# Mutating an antibody Fv against a Brevundimonas DUF1493 family protein

Target, the DUF1493 family protein: MTQSEQAREIILEHVVGVLRGVTMSEGEAVTEATELYYDLGLSGEDLADAIDEIRAPYGTDFSGMDLRRYAPGEGYDPGFNILRDFREWRGKRTYRSLTVASLIEAIQAGSWSDR

Starting Fv, numbered sequentially along each chain: VH: DVQLQESGPSLVKPSQTLSLTCSVTGDSRLVKILSWIRKFPGNRLEYMGYVFRKGQALYNPSLKSRISITRDTSKNQYYLDLNSVTTEDTATYYCANYSLDYWGQGTLVTVSA VL: DIVLTQSPATLSVTPGNSVSLSCRASQSVKYSLHWYQQKSHESPRLLIKYTTLRESGIPSRFSGSGSGTDFTLSINSVETEDFGMYFCQQSKEFPFTFGGGTKLEIK

The two are predicted to dock like this:
Amino acid sequence: MTQSEQAREIILEHVVGVLRGVTMSEGEAVTEATELYYDLGLSGEDLADAIDEIRAPYGTDFSGMDLRRYAPGEGYDPGFNILRDFREWRGKRTYRSLTVASLIEAIQAGSWSDR
Amino acid sequence: DVQLQESGPSLVKPSQTLSLTCSVTGDSRLVKILSWIRKFPGNRLEYMGYVFRKGQALYNPSLKSRISITRDTSKNQYYLDLNSVTTEDTATYYCANYSLDYWGQGTLVTVSA
Amino acid sequence: DIVLTQSPATLSVTPGNSVSLSCRASQSVKYSLHWYQQKSHESPRLLIKYTTLRESGIPSRFSGSGSGTDFTLSINSVETEDFGMYFCQQSKEFPFTFGGGTKLEIK
Repeated sequence: MTQSEQAREIILEHVVGVLRGVTMSEGEAVTEATELYYDLGLSGEDLADAIDEIRAPYGTDFSGMDLRRYAPGEGYDPGFNILRDFREWRGKRTYRSLTVASLIEAIQAGSWSDR
Repeated sequence: DVQLQESGPSLVKPSQTLSLTCSVTGDSRLVKILSWIRKFPGNRLEYMGYVFRKGQALYNPSLKSRISITRDTSKNQYYLDLNSVTTEDTATYYCANYSLDYWGQGTLVTVSA
Repeated sequence: DIVLTQSPATLSVTPGNSVSLSCRASQSVKYSLHWYQQKSHESPRLLIKYTTLRESGIPSRFSGSGSGTDFTLSINSVETEDFGMYFCQQSKEFPFTFGGGTKLEIK
């Protein structure tokens, strides 16, 4: 395993650890493809808290991130499990994909850029 | 910067409930998930469990029927309750954040008749 | 539960010499292995997180290596302030667990 691959895997283990702690899902599979809102149901303040915990050890700048693009705000529409259950039925997605991989890429780049 | 401090009784009788408070001061945003850890005589450390901002908690299965970890968001305080204690629960109790890089000073609790 | 076995239990060293402390896991923890120092009457202090990442403020004489089940904490040129207990801890699987510790003492 190269040093670059090892560094990425270490970041992955950190991100996975935070997400499991925040979602209380210790033991569930979380991978680079996992979506924070659509797979884990993170929204509002919970999502902001997860991002802060993920970025802190690396000092990554997430100030450019507009969380409203990726999940509903706190307390307005708490149907995150409902949205995950219905997305296949409706074929529609309101929010942009936010994956574990994109968080790793932001950490490696030093800052988040909305895409 | 954040400070964590444990408080509570230093002596508890067997069969009683051990109740501790962790107070968080300074930049409390650095502590989103609060953990409780204890260190037994003989340097054995045990991770007891944690509580998340909304009050959800996960407990070490070895303690599941006896442990409760809670929080009061208005006071930036976190609580540990351990029921039905025995002398085997004598330990130094610490609170810490989830990644265990911020620790309280620890408080020794002795369980003795 | 994942059992972490630390060796040796006690390590006597003359200041200025280098040492290595071992931590072995009963099953793979990948890179989710962390190292702590605890001096008498103090709280544990995080030294190394995720196998190799030195915590802010930790001297560069501390380094970590390994993966999977075998991990090493290295201290190059031990200083008198380094004496105390050292613990490894895994965060791969709940409940998180600690090793039994290595006591680093002056020879």

All structures and binding effects here were computed rather than measured, and would need confirming by experiment.

## The heavy-chain CDR-H2 edge and the light-chain loops

The first design, heavy-chain Q56H, was flagged for a large loss of predicted affinity against the starting Fv, which served as the initial reference. Gln56 had rested against the target's Met24, and with histidine there the complex could not be modelled reliably. A rigid ring may have fitted beside the methionine less easily than a flexible amide, but there were no trustworthy new contacts to check that against.

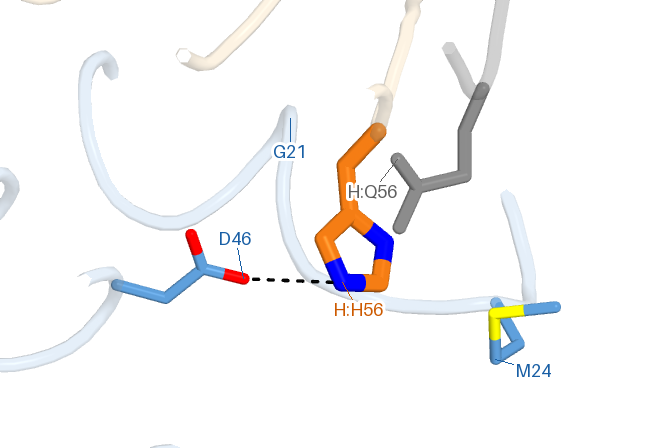
Heavy-chain Q56H near target Gly21, Met24 and Asp46, with the old side chain in gray, the new one in orange and target residues in blue. Dashes in these pictures mark polar contacts in a single prediction; the text goes by what most predictions agree on, which may be fewer bonds.

Given light-chain Y31K, the binder was predicted to bind far worse. Tyr31 in CDR-L1 had lain across the target's helical residues Gln6, Glu9 and Ile10, while the lysine design found no convincing placement. Lysine might look like a natural partner for Glu9, but a mobile, charged side chain was probably a poor cover for a patch that included hydrophobic Ile10.

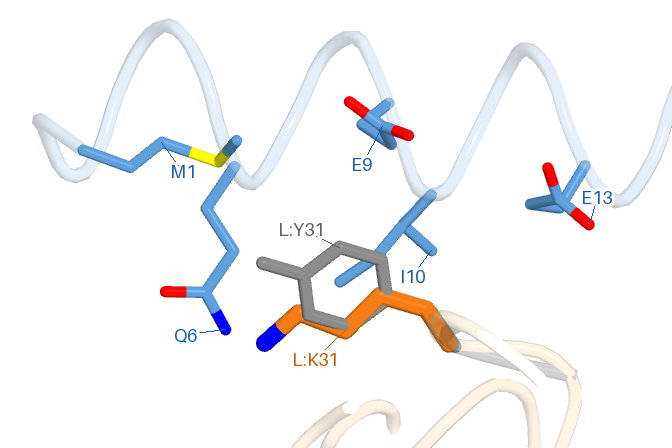
Light-chain Y31K, overlaid on the reference pose, with target Gln6, Glu9, Ile10 and Glu13.

With light-chain S32T, the modelled complex seemed much more loosely bound. Ser32 had made a hydrogen bond to the target's Glu13, and the mutant's binding geometry was uncertain. Threonine kept the hydroxyl, so its extra methyl group may have crowded the site or turned that hydroxyl away from the carboxylate.

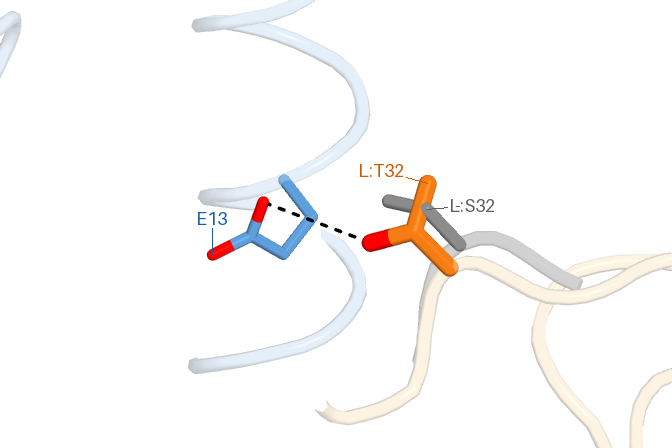
Light-chain S32T beside target Glu13.

Heavy-chain L58E drew a flag for a steep drop in computed affinity. Leu58 in CDR-H2 had leaned on the target's Glu26. No dependable structure emerged for the mutant, but placing one carboxylate beside another made charge repulsion a reasonable suspect.

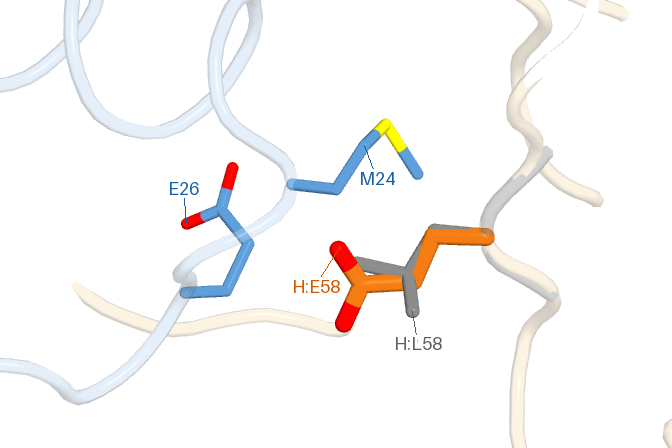
Heavy-chain L58E, overlaid on the reference pose, with target Met24 and Glu26.

A binder carrying light-chain L53F was expected to bind much worse. Leu53 in CDR-L2 had sat against the target's Ile10 and Tyr58, and the phenylalanine design could not be positioned with confidence. Both side chains are hydrophobic, so size or shape was the likelier problem. The starting Fv remained the reference.

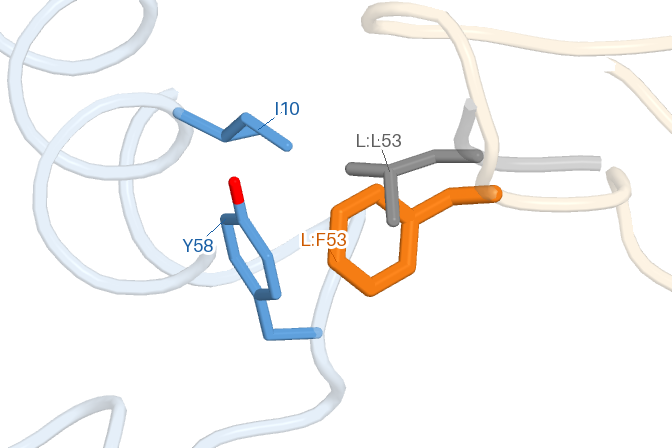
Light-chain L53F next to target Ile10 and Tyr58.

## Around target Gly21, Glu26 and Ile10

With heavy-chain I33L, the predicted complex seemed more tightly bound, and this design became the reference. Leu33 in CDR-H1 touched the target's Gly21 and Val22, just as isoleucine had. Nearby, heavy-chain Phe52 gained contact with target Met24, and heavy-chain Lys54 stopped packing against target Asp46. Glycine leaves the helix backbone exposed, and moving the side-chain branch outward by a carbon may have suited that shallow surface better.

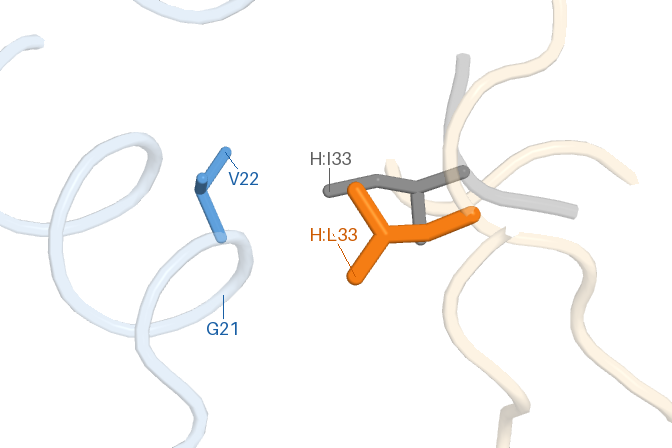
Heavy-chain I33L against target Gly21 and Val22.

The light-chain pair L53E and F96V was flagged for a large predicted loss against the new reference. Leu53 had covered target Ile10 and Tyr58, whereas Phe96 in CDR-L3 had only grazed target Glu26. The double mutant gave no credible binding arrangement. A charge against a hydrophobic patch could have been costly, as could removing a ring from a position that usually helps the variable domains fit together, so neither mutation could be blamed alone.

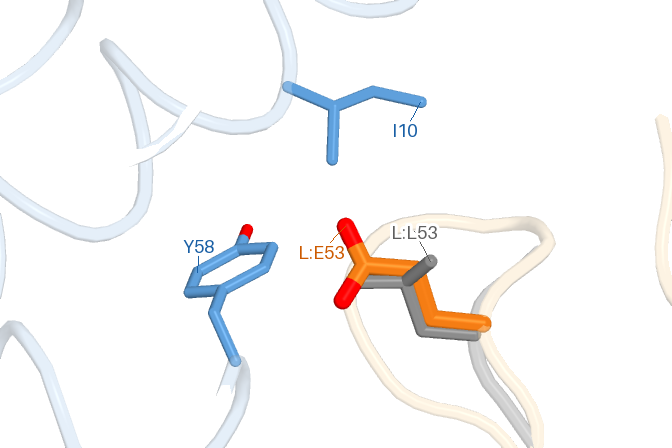
Light-chain L53E, overlaid on the reference pose, with target Ile10 and Tyr58.

Once given heavy-chain Y98R, the binder was predicted to bind better, and the mutation joined I33L in the reference. Tyr98 in CDR-H3 had lain over target Gly21 and hydrogen-bonded to Glu26. Arginine kept the Gly21 contact and formed a salt bridge with Glu26. It also hydrogen-bonded to the backbone of target Gly17, as tyrosine had in the starting model, while heavy-chain Phe52 lost its Met24 contact. Arginine's long stem and charged tip probably let it cover the helix and pair with the acid at once.

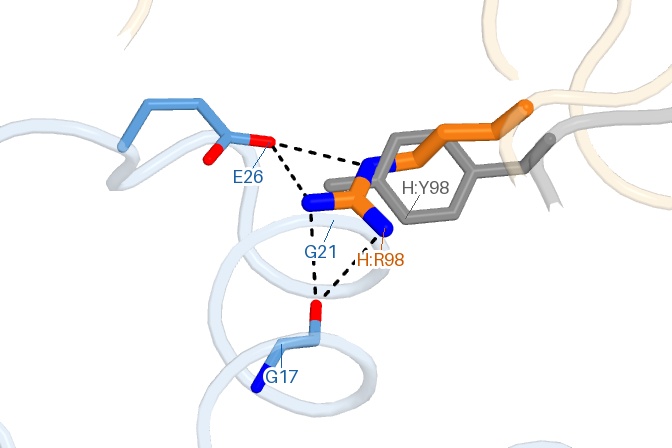
Heavy-chain Y98R with target Gly17, Gly21 and Glu26.

## CDR-H2 near target Met24, and CDR-L1 along the helix

With heavy-chain R53N and light-chain Y31A together, the modelled complex seemed about as tightly bound, and the reference stayed as it was. Arg53 had formed salt bridges with target Glu45 and Asp49. Asparagine made no lasting contact, but heavy-chain Lys32 picked up a salt bridge to Asp49. Light-chain Ala31 gave up target Gln6, kept Glu9 and Ile10, and added Glu13, while heavy-chain Phe52 came away from target Asp46. Neither original side chain looked indispensable, although opposing effects could have cancelled.

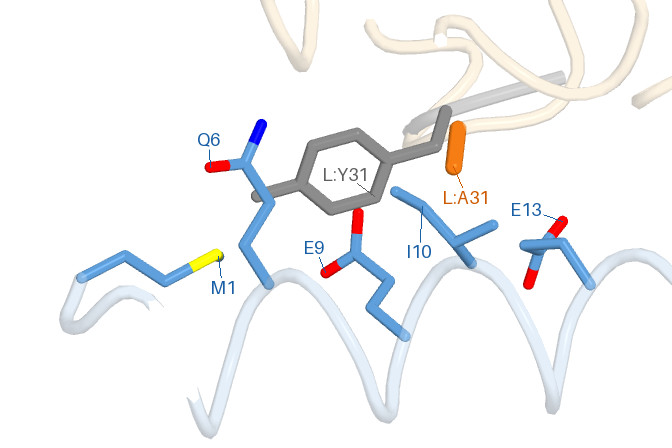
Light-chain Y31A facing target Gln6, Glu9, Ile10 and Glu13.

The flag on heavy-chain L58V was a loss of predicted affinity, so it was not kept. Leucine had reached target Glu26, whereas the shorter valine met Met24 instead. In this background, with heavy-chain Phe52 still present, the new contact apparently did not make up for the old one.

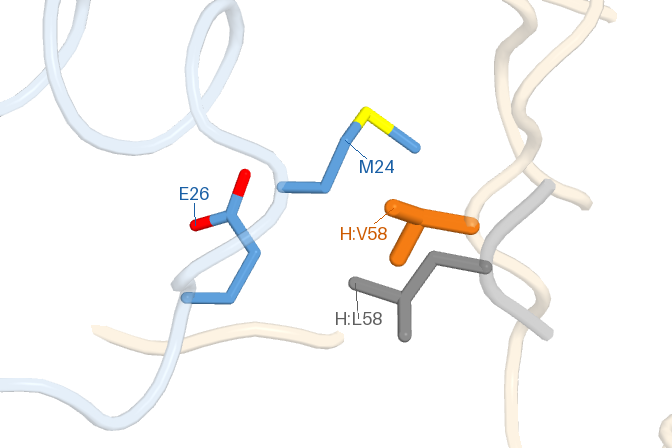
Heavy-chain L58V near target Met24 and Glu26.

Given heavy-chain F52N and L58I, the binder was expected to bind far better, and both mutations entered the reference. Phe52 had contacted target Val22 and Asp46, and Leu58 had contacted Glu26. Asn52 and Ile58 both settled against target Met24, which heavy-chain Gln56 no longer touched. A small polar residue may have been easier to accommodate near Asp46 than a phenyl ring, and isoleucine offered the methionine a nonpolar surface. Neither mutation was tested alone, so the gain belonged to the pair.

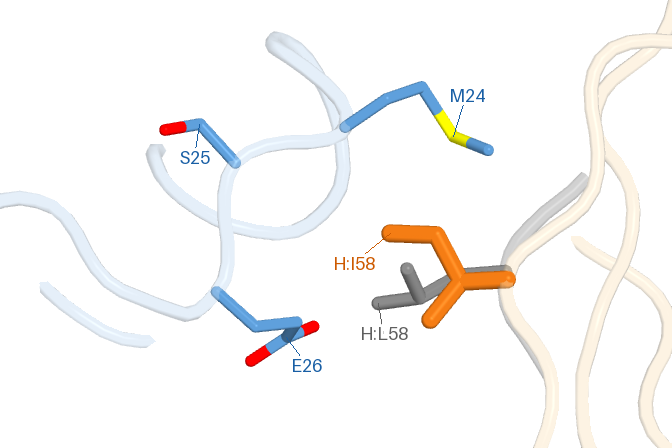
Heavy-chain L58I beside target Met24, Ser25 and Glu26.

With light-chain Y31H, the computed complex seemed about as tight as the reference, which was retained. Histidine preserved tyrosine's contacts with target Gln6, Glu9 and Ile10, and added packing and hydrogen bonding to Glu13, including through the backbone. Elsewhere in the light chain, Ser32 gained a backbone hydrogen bond to Glu13 and Tyr50 reached Ile10, but Lys92 lost its salt bridge to Glu13 and Phe96 left target Glu26. The new interactions seemed to replace existing ones without adding to their effect.

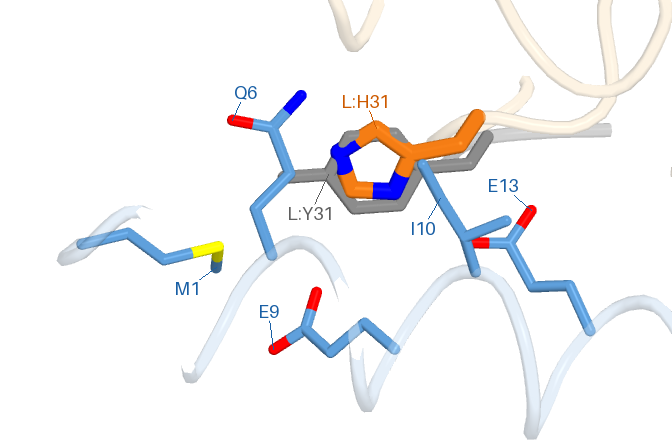
Light-chain Y31H among target Gln6, Glu9, Ile10 and Glu13.

Heavy-chain I58V was flagged as making little difference to predicted affinity, and Ile58 stayed. Isoleucine had pressed against target Met24, while valine only brushed Met24 and Glu26. That packing therefore appeared to contribute little by itself. Valine had fared worse than leucine earlier, but both the residue it replaced and the one at heavy-chain position 52 were now different.

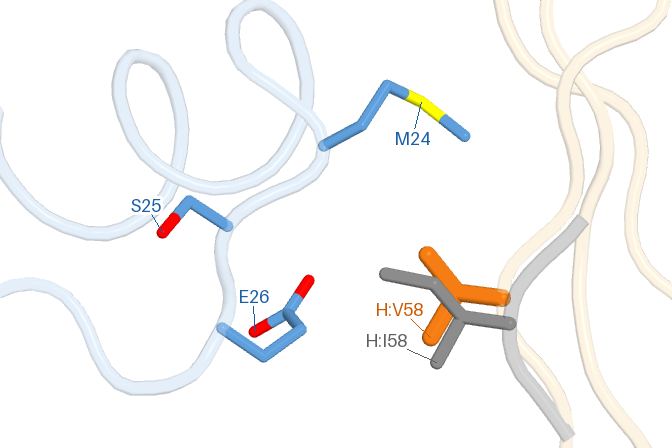
Heavy-chain I58V with target Met24, Ser25 and Glu26.

A binder with heavy-chain N52D and light-chain Y31F was predicted to bind much as before, and neither mutation was carried forward. Asp52 kept asparagine's contact with target Met24. Phe31 covered target Gln6, Glu9 and Ile10 as tyrosine had, and also reached Met1. Both swaps roughly conserved shape, which suggested that neither the amide nor the phenolic hydroxyl was essential, unless their effects offset each other.

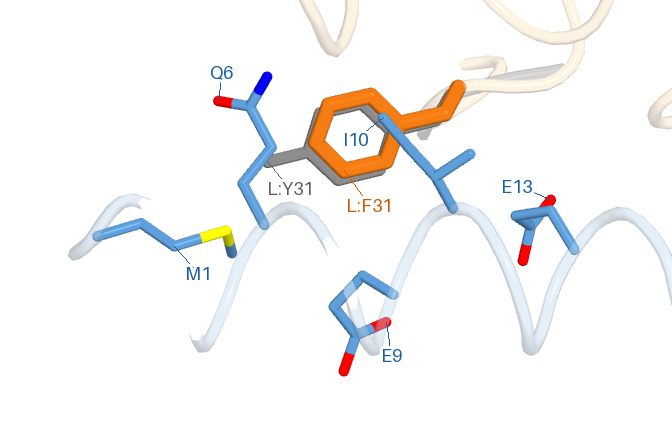
Light-chain Y31F alongside target Met1, Gln6, Glu9 and Ile10.

With heavy-chain Y50R, the modelled complex seemed far more loosely bound. Tyr50 had rested on target Met24 and Glu26 and hydrogen-bonded to Glu26. Arginine still touched both and formed a salt bridge with Glu26, but heavy-chain Arg98 lost its own bridge to that residue and instead engaged target Val18 and Glu53. Light-chain Lys92 also lost its backbone hydrogen bond to target Arg20. The added arginine probably competed for an acid that already had a partner, unsettling the surrounding network.

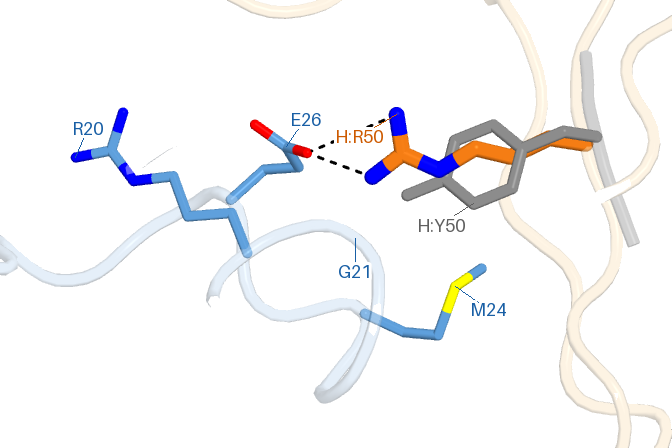
Heavy-chain Y50R with target Arg20, Gly21, Met24 and Glu26.

## The whole interface

The best design carried heavy-chain I33L, F52N, L58I and Y98R, with the light chain unchanged. It was predicted to bind far better than the starting Fv, and its interface was modelled with confidence.

Final sequence: VH: DVQLQESGPSLVKPSQTLSLTCSVTGDSRLVKLLSWIRKFPGNRLEYMGYVNRKGQAIYNPSLKSRISITRDTSKNQYYLDLNSVTTEDTATYYCANRSLDYWGQGTLVTVSA VL: DIVLTQSPATLSVTPGNSVSLSCRASQSVKYSLHWYQQKSHESPRLLIKYTTLRESGIPSRFSGSGSGTDFTLSINSVETEDFGMYFCQQSKEFPFTFGGGTKLEIK

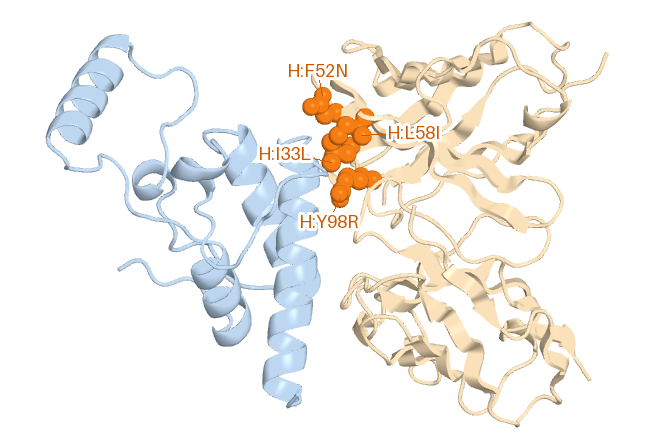
The final complex, with the target in pale blue, the binder in pale orange and the side chains that differ from the start as orange spheres.

The predictions favored a heavy chain organized around target Gly21, Met24 and Glu26. At Glu26, that meant a salt bridge from Arg98 and a neutral hydrogen bond from Tyr50. Leucine at position 33 suited the flat surface at Gly21. Beside Met24, the preferred combination was a small polar residue at 52, asparagine or probably aspartate, with isoleucine or valine at 58. Heavy-chain Lys54 and Lys32 met the target's acidic Asp46 and Asp49, though neither was varied.

On the light chain, the predictions favored keeping the small hydroxyl side chain of Ser32 at target Glu13, which Lys92 also paired with, and aliphatic Leu53 against target Ile10. Position 31 was more permissive, accepting histidine and, within double mutants, alanine or phenylalanine.

The models argued against lysine at light-chain 31, threonine at light-chain 32, and phenylalanine or possibly glutamate at light-chain 53. On the heavy chain they disfavored histidine at 56, an acid at 58 beside target Glu26, and an arginine at 50 alongside Arg98. Acidic as this surface was, added positive charge improved predicted binding only at heavy-chain 98, where it kept the existing packing and gave Glu26 a charged partner.